# Reshaping a minibinder for shikimate kinase

The starting design is a 69-residue, four-helix minibinder modelled against shikimate kinase from Eubacteriales. All structures and binding outcomes here are computed, and none is measured.

Target: MKARVSKCNNIILIGFMGTGKTTVGKLLAQRIGYRFVDTDQVIEQEVGLSIPEIFLKYGEQHFRQLEKQAIRRILTRSGMVLATGGGAVMDPANFSFLKEKGCVIALDASENTLWERLKAAKDRPMLFSDNPREKMKSLLEMRRPVYYKAHFVLPVDGKSPQEVVDDIIAIIKPEGGDDHTE

Starting design: SNEEEREEPKKLLKIMKTLIDLLENNPKELDKALEELTETQLEIFFMLMMIAKREGITTAEEFRKIISS

Predicted starting complex, target first:
Amino acid sequence: MKARVSKCNNIILIGFMGTGKTTVGKLLAQRIGYRFVDTDQVIEQEVGLSIPEIFLKYGEQHFRQLEKQAIRRILTRSGMVLATGGGAVMDPANFSFLKEKGCVIALDASENTLWERLKAAKDRPMLFSDNPREKMKSLLEMRRPVYYKAHFVLPVDGKSPQEVVDDIIAIIKPEGGDDHTE
Amino acid sequence: SNEEEREEPKKLLKIMKTLIDLLENNPKELDKALEELTETQLEIFFMLMMIAKREGITTAEEFRKIISS
Repeated sequence: MKARVSKCNNIILIGFMGTGKTTVGKLLAQRIGYRFVDTDQVIEQEVGLSIPEIFLKYGEQHFRQLEKQAIRRILTRSGMVLATGGGAVMDPANFSFLKEKGCVIALDASENTLWERLKAAKDRPMLFSDNPREKMKSLLEMRRPVYYKAHFVLPVDGKSPQEVVDDIIAIIKPEGGDDHTE
Repeated sequence: SNEEEREEPKKLLKIMKTLIDLLENNPKELDKALEELTETQLEIFFMLMMIAKREGITTAEEFRKIISS
């Protein structure tokens, strides 16, 4: 009898853009033998446009309907690591559905960590003072209380993707997993 | 209405092009423009910034190509 690797039928990663949901999700799925799916990538592949292009061509309401439909279609299965877009859980119906279908883990990063990942890499002083940073902080602060309604909240500041995966594995271990008879 | 539905994406595209122009040419005016954005418009702008960073984009011309076809 093989030991269970997870107490969660699905593992769902939520959080602000730039927290590493896709990178961490891929590594986690590989480590535990689950399938990895990113809702934004599914939508992009089906529509043939990037997420911003979908907003710019069809509008927010259209995108949010595609997002809602994708979440529901993907989670008809189990054994998944799912990364969602940062806005998906702002719809309470989506959040409730995700919590019903799996363990929801929010990847949480400080404003400074997110800003360093967001700002242009090559000529920071030329492109930005701190103008977009303050608006990013405001958006993060508005959304963070919603993310904190996840089953688990995991800080990612200063951690490699591998370290974050190790932390998630500790969260999802079945109780008494260290006592099993390997 | 149908006209309003067709106008939302066009308005959004114009806003994003304006923000890209201000980012390059007039950062002080960028502050004012950012104060006017809805949550969704901010999210799209930050998605575009992340794509630009990932792609190594450093000019407004290249940046506009992300949103133009």

The binder's helix 3 provides most of the interface, resting on target M17, P52, F55, L118 and P132 and forming salt bridges to target R64 and R143. Helix 1 lies along target residues 55–60, and helix 2 meets target N131, P132 and K135.

Changes are always in the binder. Each trial modifies the current lead, the best design so far.

## Trial 1: P27→V/K53→Y

Q: Binder P27's backbone hydrogen-bonds to target N131, and binder K53 to the backbone of target E116, R117 and K119. Which is predicted to bind more tightly, variant or current lead?

A: The current lead, by far. The variant finds no reliable binding mode. Tyrosine may be unable to replace lysine's backbone bonds, though the lost proline could also matter.

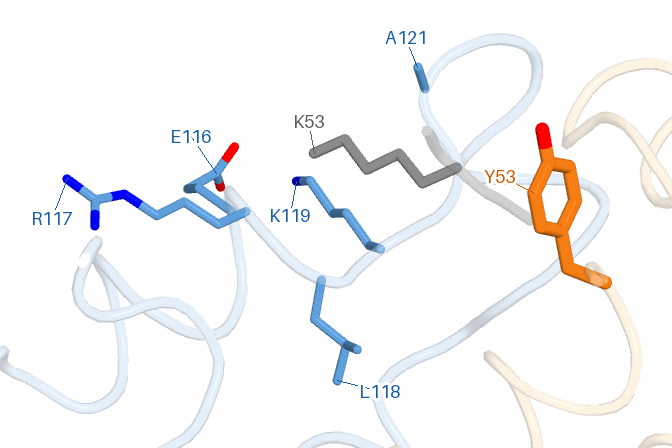
K53→Y, overlaid on the lead's pose, near target E116, R117 and K119 (old side chain gray, new orange, target blue). These views use one predicted model apiece and draw its polar contacts as dashes; the text goes by what most predictions agree on, which may be fewer bonds.

## Trial 2: D31→Y/E39→Y/I51→F

Q: Binder D31 touches target N131, E39 pairs with target R143, and I51 meets target P52. True or false: predicted binding stays about equal?

A: False; it is worse. Binder Y31 keeps its contact and F51 shifts to target S50. Binder Y39 still rests on target L139 and M142 but loses the salt bridge, a plausible cost.

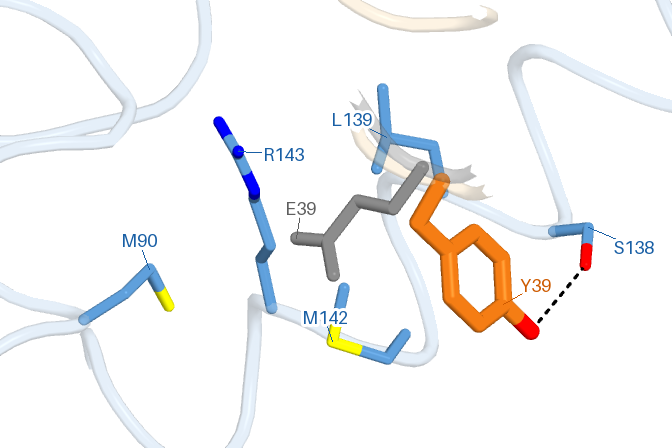
E39→Y beside target L139, M142 and R143.

## Trial 3: L13→R/I44→V

Q: Binder L13 rests on target L56, and I44 on target F55. Is the variant predicted to bind worse?

A: No, better, and it becomes the current lead. Both contacts survive, and binder R13 adds a hydrogen bond to target L56's backbone. That bond may help, but the changes are not tested separately.

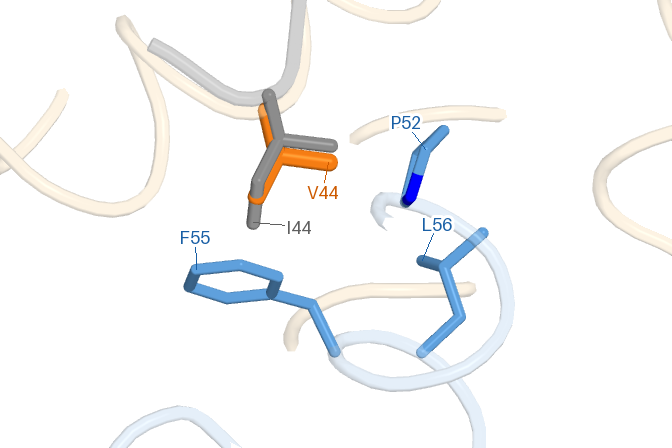
I44→V beside target P52, F55 and L56.

## Trial 4: L23→M/I67→V

Q: Binder L23 now touches target M126, and I67 meets target L56. Is this a predicted upgrade?

A: More of a sidegrade, so the lead stays. Binder M23 contacts target L127, while the shorter V67 only grazes target L56. These hydrophobic swaps seem tolerated together.

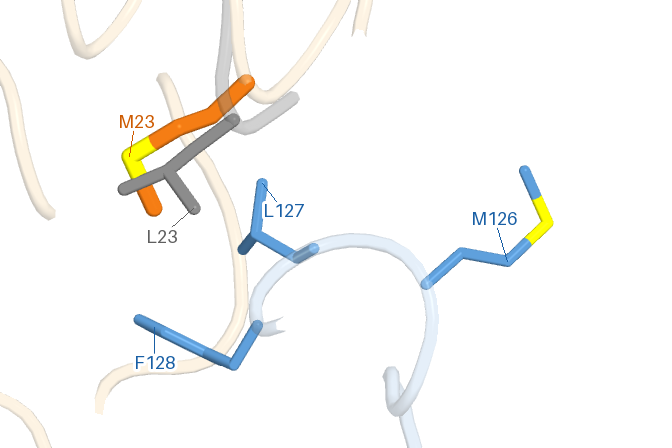
L23→M beside target M126, L127 and F128.

## Trial 5: S1→M/E5→D/E35→D

Q: Binder S1 has no lasting contact, E5 brushes target Q61, and E35 pairs with target K135. Is binding expected to loosen?

A: No, it is about equally tight, and the lead stays. Positions 1 and 5 remain peripheral. Binder D35 keeps the salt bridge, suggesting either acid can reach the lysine.

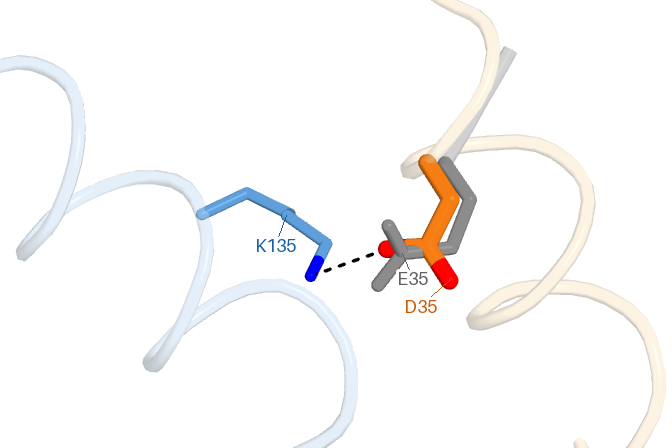
E35→D beside target K135.

## Trial 6: E8→A/L42→Q/F46→L/I67→S

Q: Binder E8 hydrogen-bonds to target E60's backbone, L42 meets target K135, and I67 target L56. Binder F46 nestles among target M17, L118, P132, K135 and M136. Which should bind more tightly, variant or current lead?

A: The current lead, by a wide predicted margin. No dependable complex emerges. Leucine may underfill the aromatic ring's site, but three other contacting residues change too.

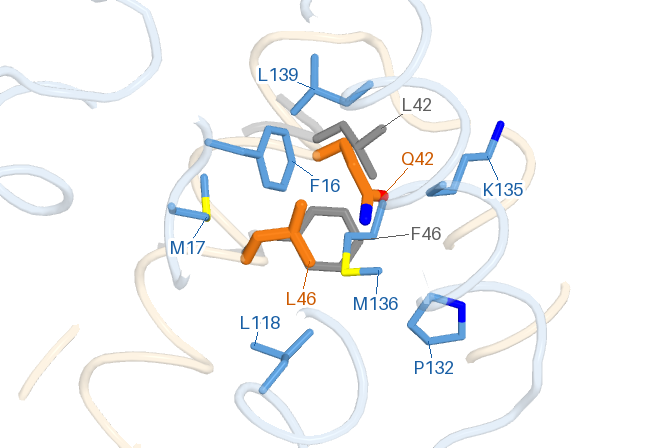
F46→L/L42→Q near target M17, L118, P132, K135 and M136.

## Trial 7: E8→K/L12→H

Q: Binder E8 bonds to target E60's backbone despite their like charges, and L12 covers target F55 and L56. True or false: predicted binding is about equal?

A: False; it is far worse. Binder K8 makes no lasting contact, and the more polar H12 only skims its partners. Losing these helix 1 anchors apparently outweighs any relief of repulsion.

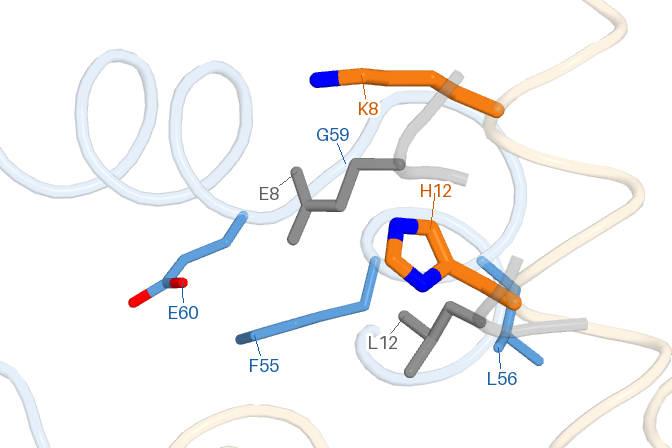
L12→H/E8→K near target F55, L56, G59 and E60.

## Trial 8: P9→M/K28→T/L34→D/I66→R

Q: Binder P9 lies against target K57, Y58 and G59, and L34 against target P132 and K135. Binder K28 and I66 graze target N131 and E53, respectively. Is predicted binding worse?

A: Yes, much worse, with no convincing placement on the target. Putting a charge at leucine's greasy contact is one suspect, and lengthening position 9 is another.

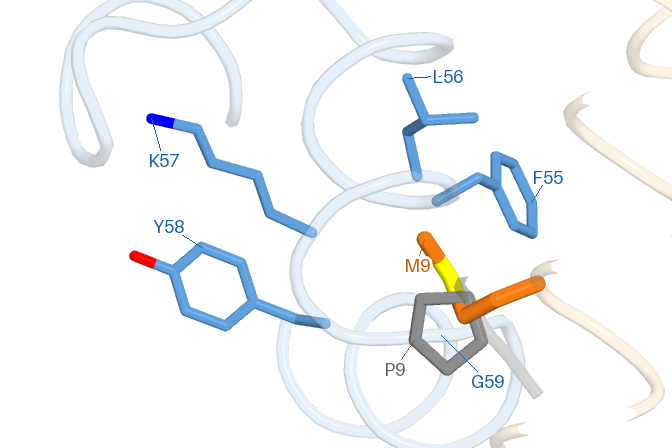
P9→M beside target K57, Y58 and G59.

## Trial 9: P9→L/T40→D/I67→V

Q: Binder P9 meets target residues 57–59, and I67 target L56. Binder T40 touches target F55 and hydrogen-bonds to target E60. Is this a predicted upgrade?

A: No, a steep downgrade. Binder D40 replaces the hydrogen bond with a negative charge beside target E60, probably causing repulsion. Binder L9 loses target G59, V67 recedes, and E8's contacts vanish.

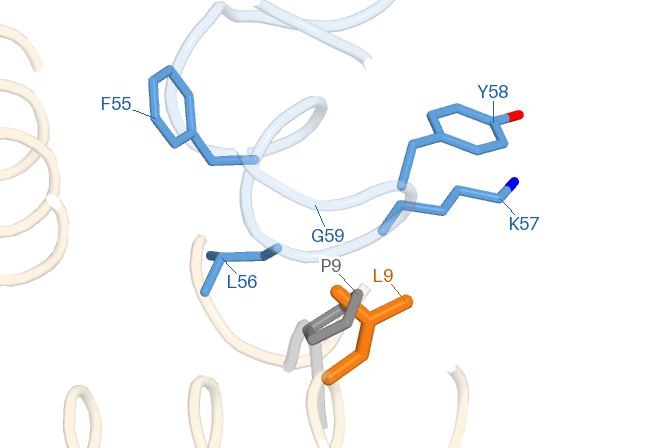
P9→L beside target K57, Y58 and G59.

## Trial 10: R13→L/T40→S/V44→I/I67→V

Q: Binder R13 and T40 hydrogen-bond to target L56 and E60, respectively. Binder V44 touches target F55, and I67 target L56. Is binding expected to loosen?

A: Yes, greatly. Binder L13 loses the backbone bond, I44 adds target P52, and S40 keeps its bond but leaves target F55. Undoing trial 3 probably contributes, and threonine's methyl group may too. I67→V seemed tolerable in trial 4.

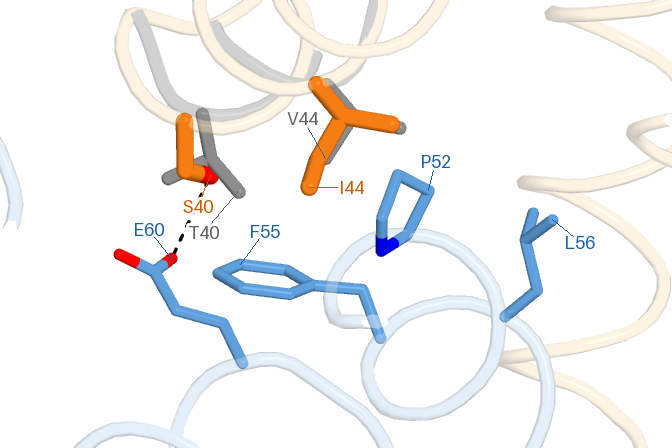
T40→S/V44→I near target P52, F55, L56 and E60.

## Trial 11: L12→Y/T40→Y/F46→I/I66→D

Q: Binder L12 and T40 share target F55, F46 occupies the site around target M17 and M136, and I66 brushes target E53. Which is predicted to bind more tightly, variant or current lead?

A: The current lead, by far. The variant has no trustworthy docked arrangement. Two tyrosines may crowd the interface while isoleucine leaves a gap.

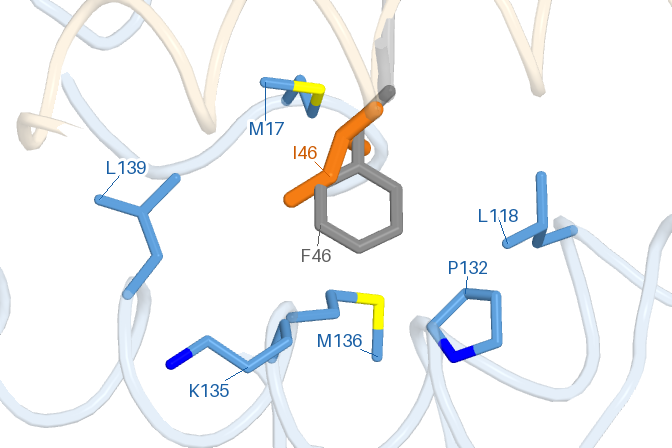
F46→I near target M17, L118, P132 and M136.

## Trial 12: E8→R/L23→H/E43→W/F45→L

Q: Binder E8 bonds to target E60's backbone, L23 touches target M126, E43 pairs with target R64 and R143, and F45 meets target P132. True or false: predicted binding is about equal?

A: False; it is worse. Binder H23 gains backbone bonds to target P125 and L127, W43 packs broadly, and L45 moves to target F128. These gains apparently cannot offset losing both salt bridges and position 8's contacts.

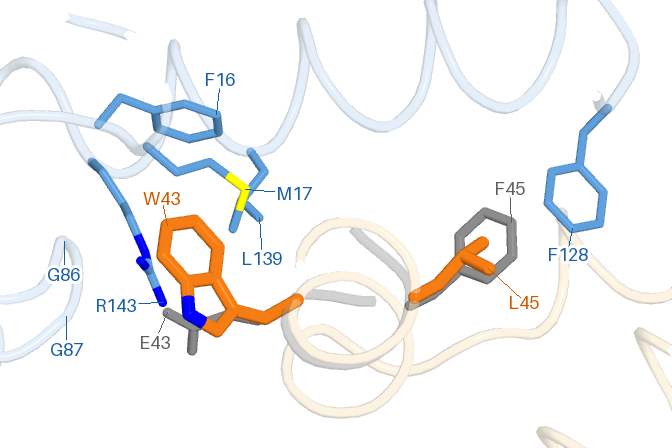
E43→W/F45→L near target F16, M17, F128 and R143.

## Trial 13: P9→A/M47→Y/I51→M/G56→F

Q: Binder P9 meets target residues 57–59, M47 touches target I51, P52 and F55, binder I51 rests on target P52, and G56 grazes target R124. Is predicted binding worse?

A: No, better, and this becomes the current lead. Binder Y47 keeps methionine's partners, adds target M17 and hydrogen-bonds to target D40. A ring with a polar tip plausibly suits this mixed site, though its effect is not isolated. Binder A9 and M51 keep similar contacts, while F56 makes no lasting one.

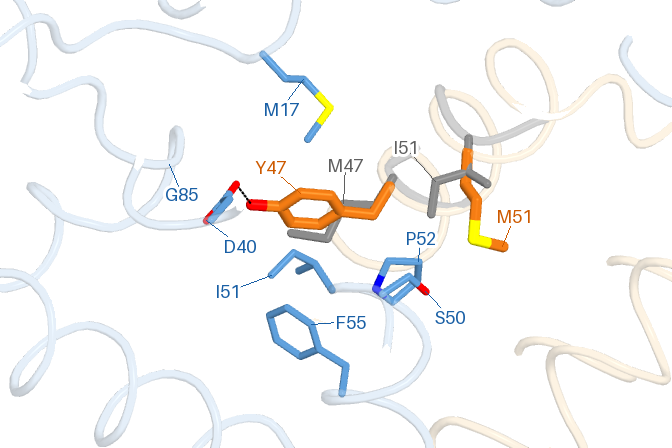
M47→Y/I51→M near target M17, D40, P52 and F55.

## Trial 14: L12→K/L23→T/M51→Q/S69→P

Q: Binder L12, L23 and M51 rest on target F55, L127 and P52, respectively, while S69 brushes target E53. Is this a predicted upgrade?

A: No, a severe downgrade, without a credible bound structure. Three hydrophobic contacts turn polar or charged at once, a likely cause.

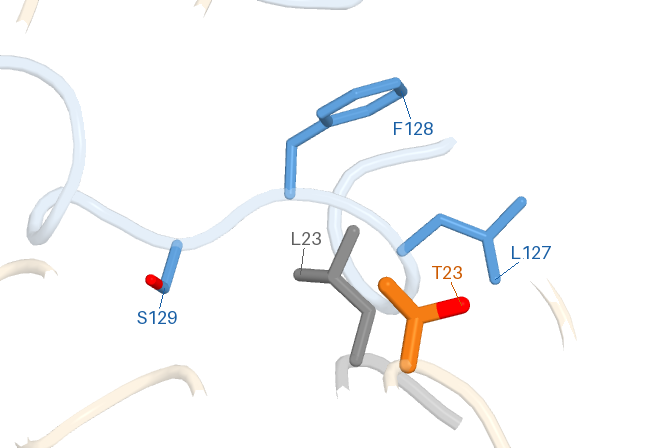
L23→T, overlaid on the lead's pose, near target L127 and F128.

## Trial 15: E39→Q/E43→D/F46→H/I57→V

Q: Binder E39 pairs with target R143, and E43 with target R64 and R143. Binder F46 lies against target M17 and M136, while I57 has no lasting contact. Is binding expected to loosen?

A: Yes, sharply, and no well-defined complex appears. Neutralizing one acid, shortening another and making the central ring polar could each contribute.

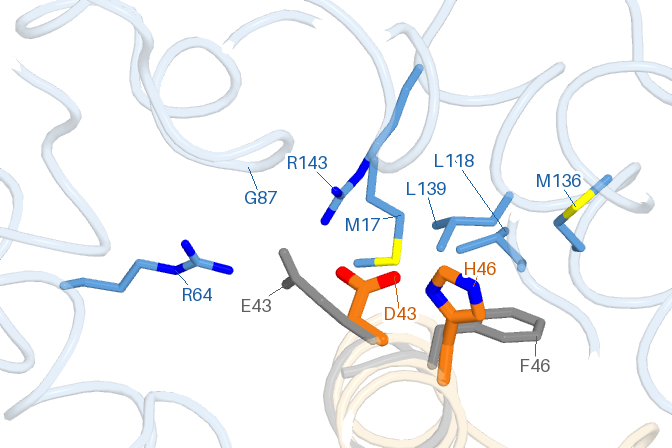
F46→H/E43→D, overlaid on the lead's pose, near target M17, R64, M136 and R143.

## Trial 16: E5→D/L23→M/M51→Y

Q: Binder E5 touches target Q61 and H62, L23 target L127, and M51 target P52. Which is predicted to bind more tightly, variant or current lead?

A: The variant, which takes the lead. Binder D5 makes only glancing contacts, M23 keeps its partner, and Y51 spans target S50 and P52. Binder R54 gains a salt bridge to target E44, and S69 a hydrogen bond to target E53. The other two changes appeared in neutral trials, so M51→Y is the likeliest contributor.

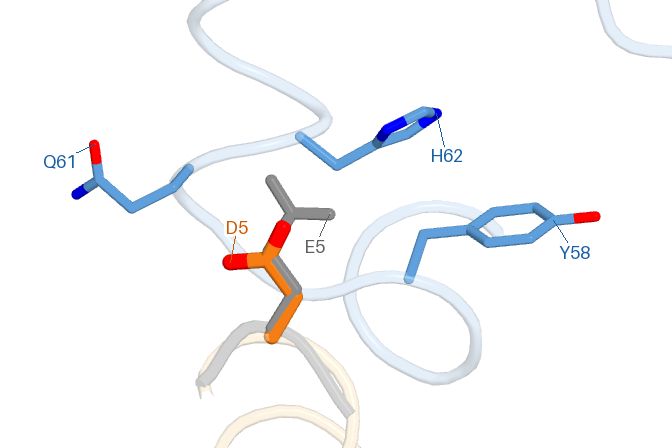
E5→D near target Y58, Q61 and H62.

## What this target wants

The best design comes from trial 16 and is predicted, with a confidently modelled interface, to bind far better than the start. It carries E5→D/P9→A/L13→R/L23→M/I44→V/M47→Y/I51→Y/G56→F.

Final design: SNEEDREEAKKLRKIMKTLIDLMENNPKELDKALEELTETQLEVFFYLMMYAKREFITTAEEFRKIISS

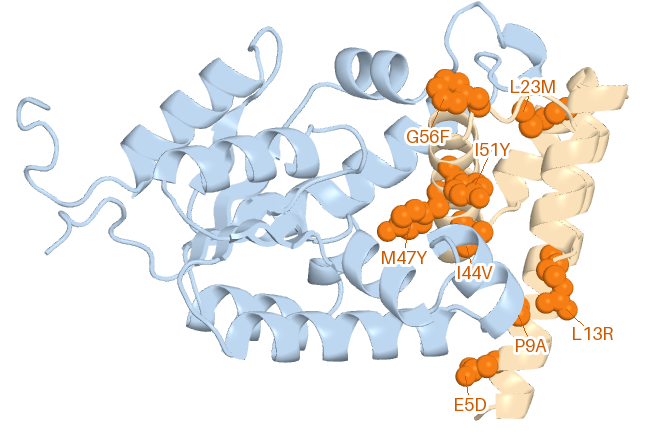
The final complex, with target pale blue, binder pale orange and changed side chains as orange spheres.

Because changes came in groups, each positional preference is an inference. On binder helix 3, the predictions favor phenylalanine at 46 in the hydrophobic site and glutamates at 39 and 43 facing the target's arginines. They also favor threonine at 40, valine at 44, tyrosine at 47 reaching target D40, and tyrosine at 51 over target P52. Lysine at 53 supplies bonds to the target's backbone.

On binder helix 1, they favor glutamate at 8, a compact residue at 9, leucine at 12, arginine at 13, and leucine or methionine at 23. On helix 2, they favor leucine at 34 and either acid at 35.

They argue against polar replacements at hydrophobic contacts, an acid at binder 40 beside target E60, and trading salt bridges for bulk.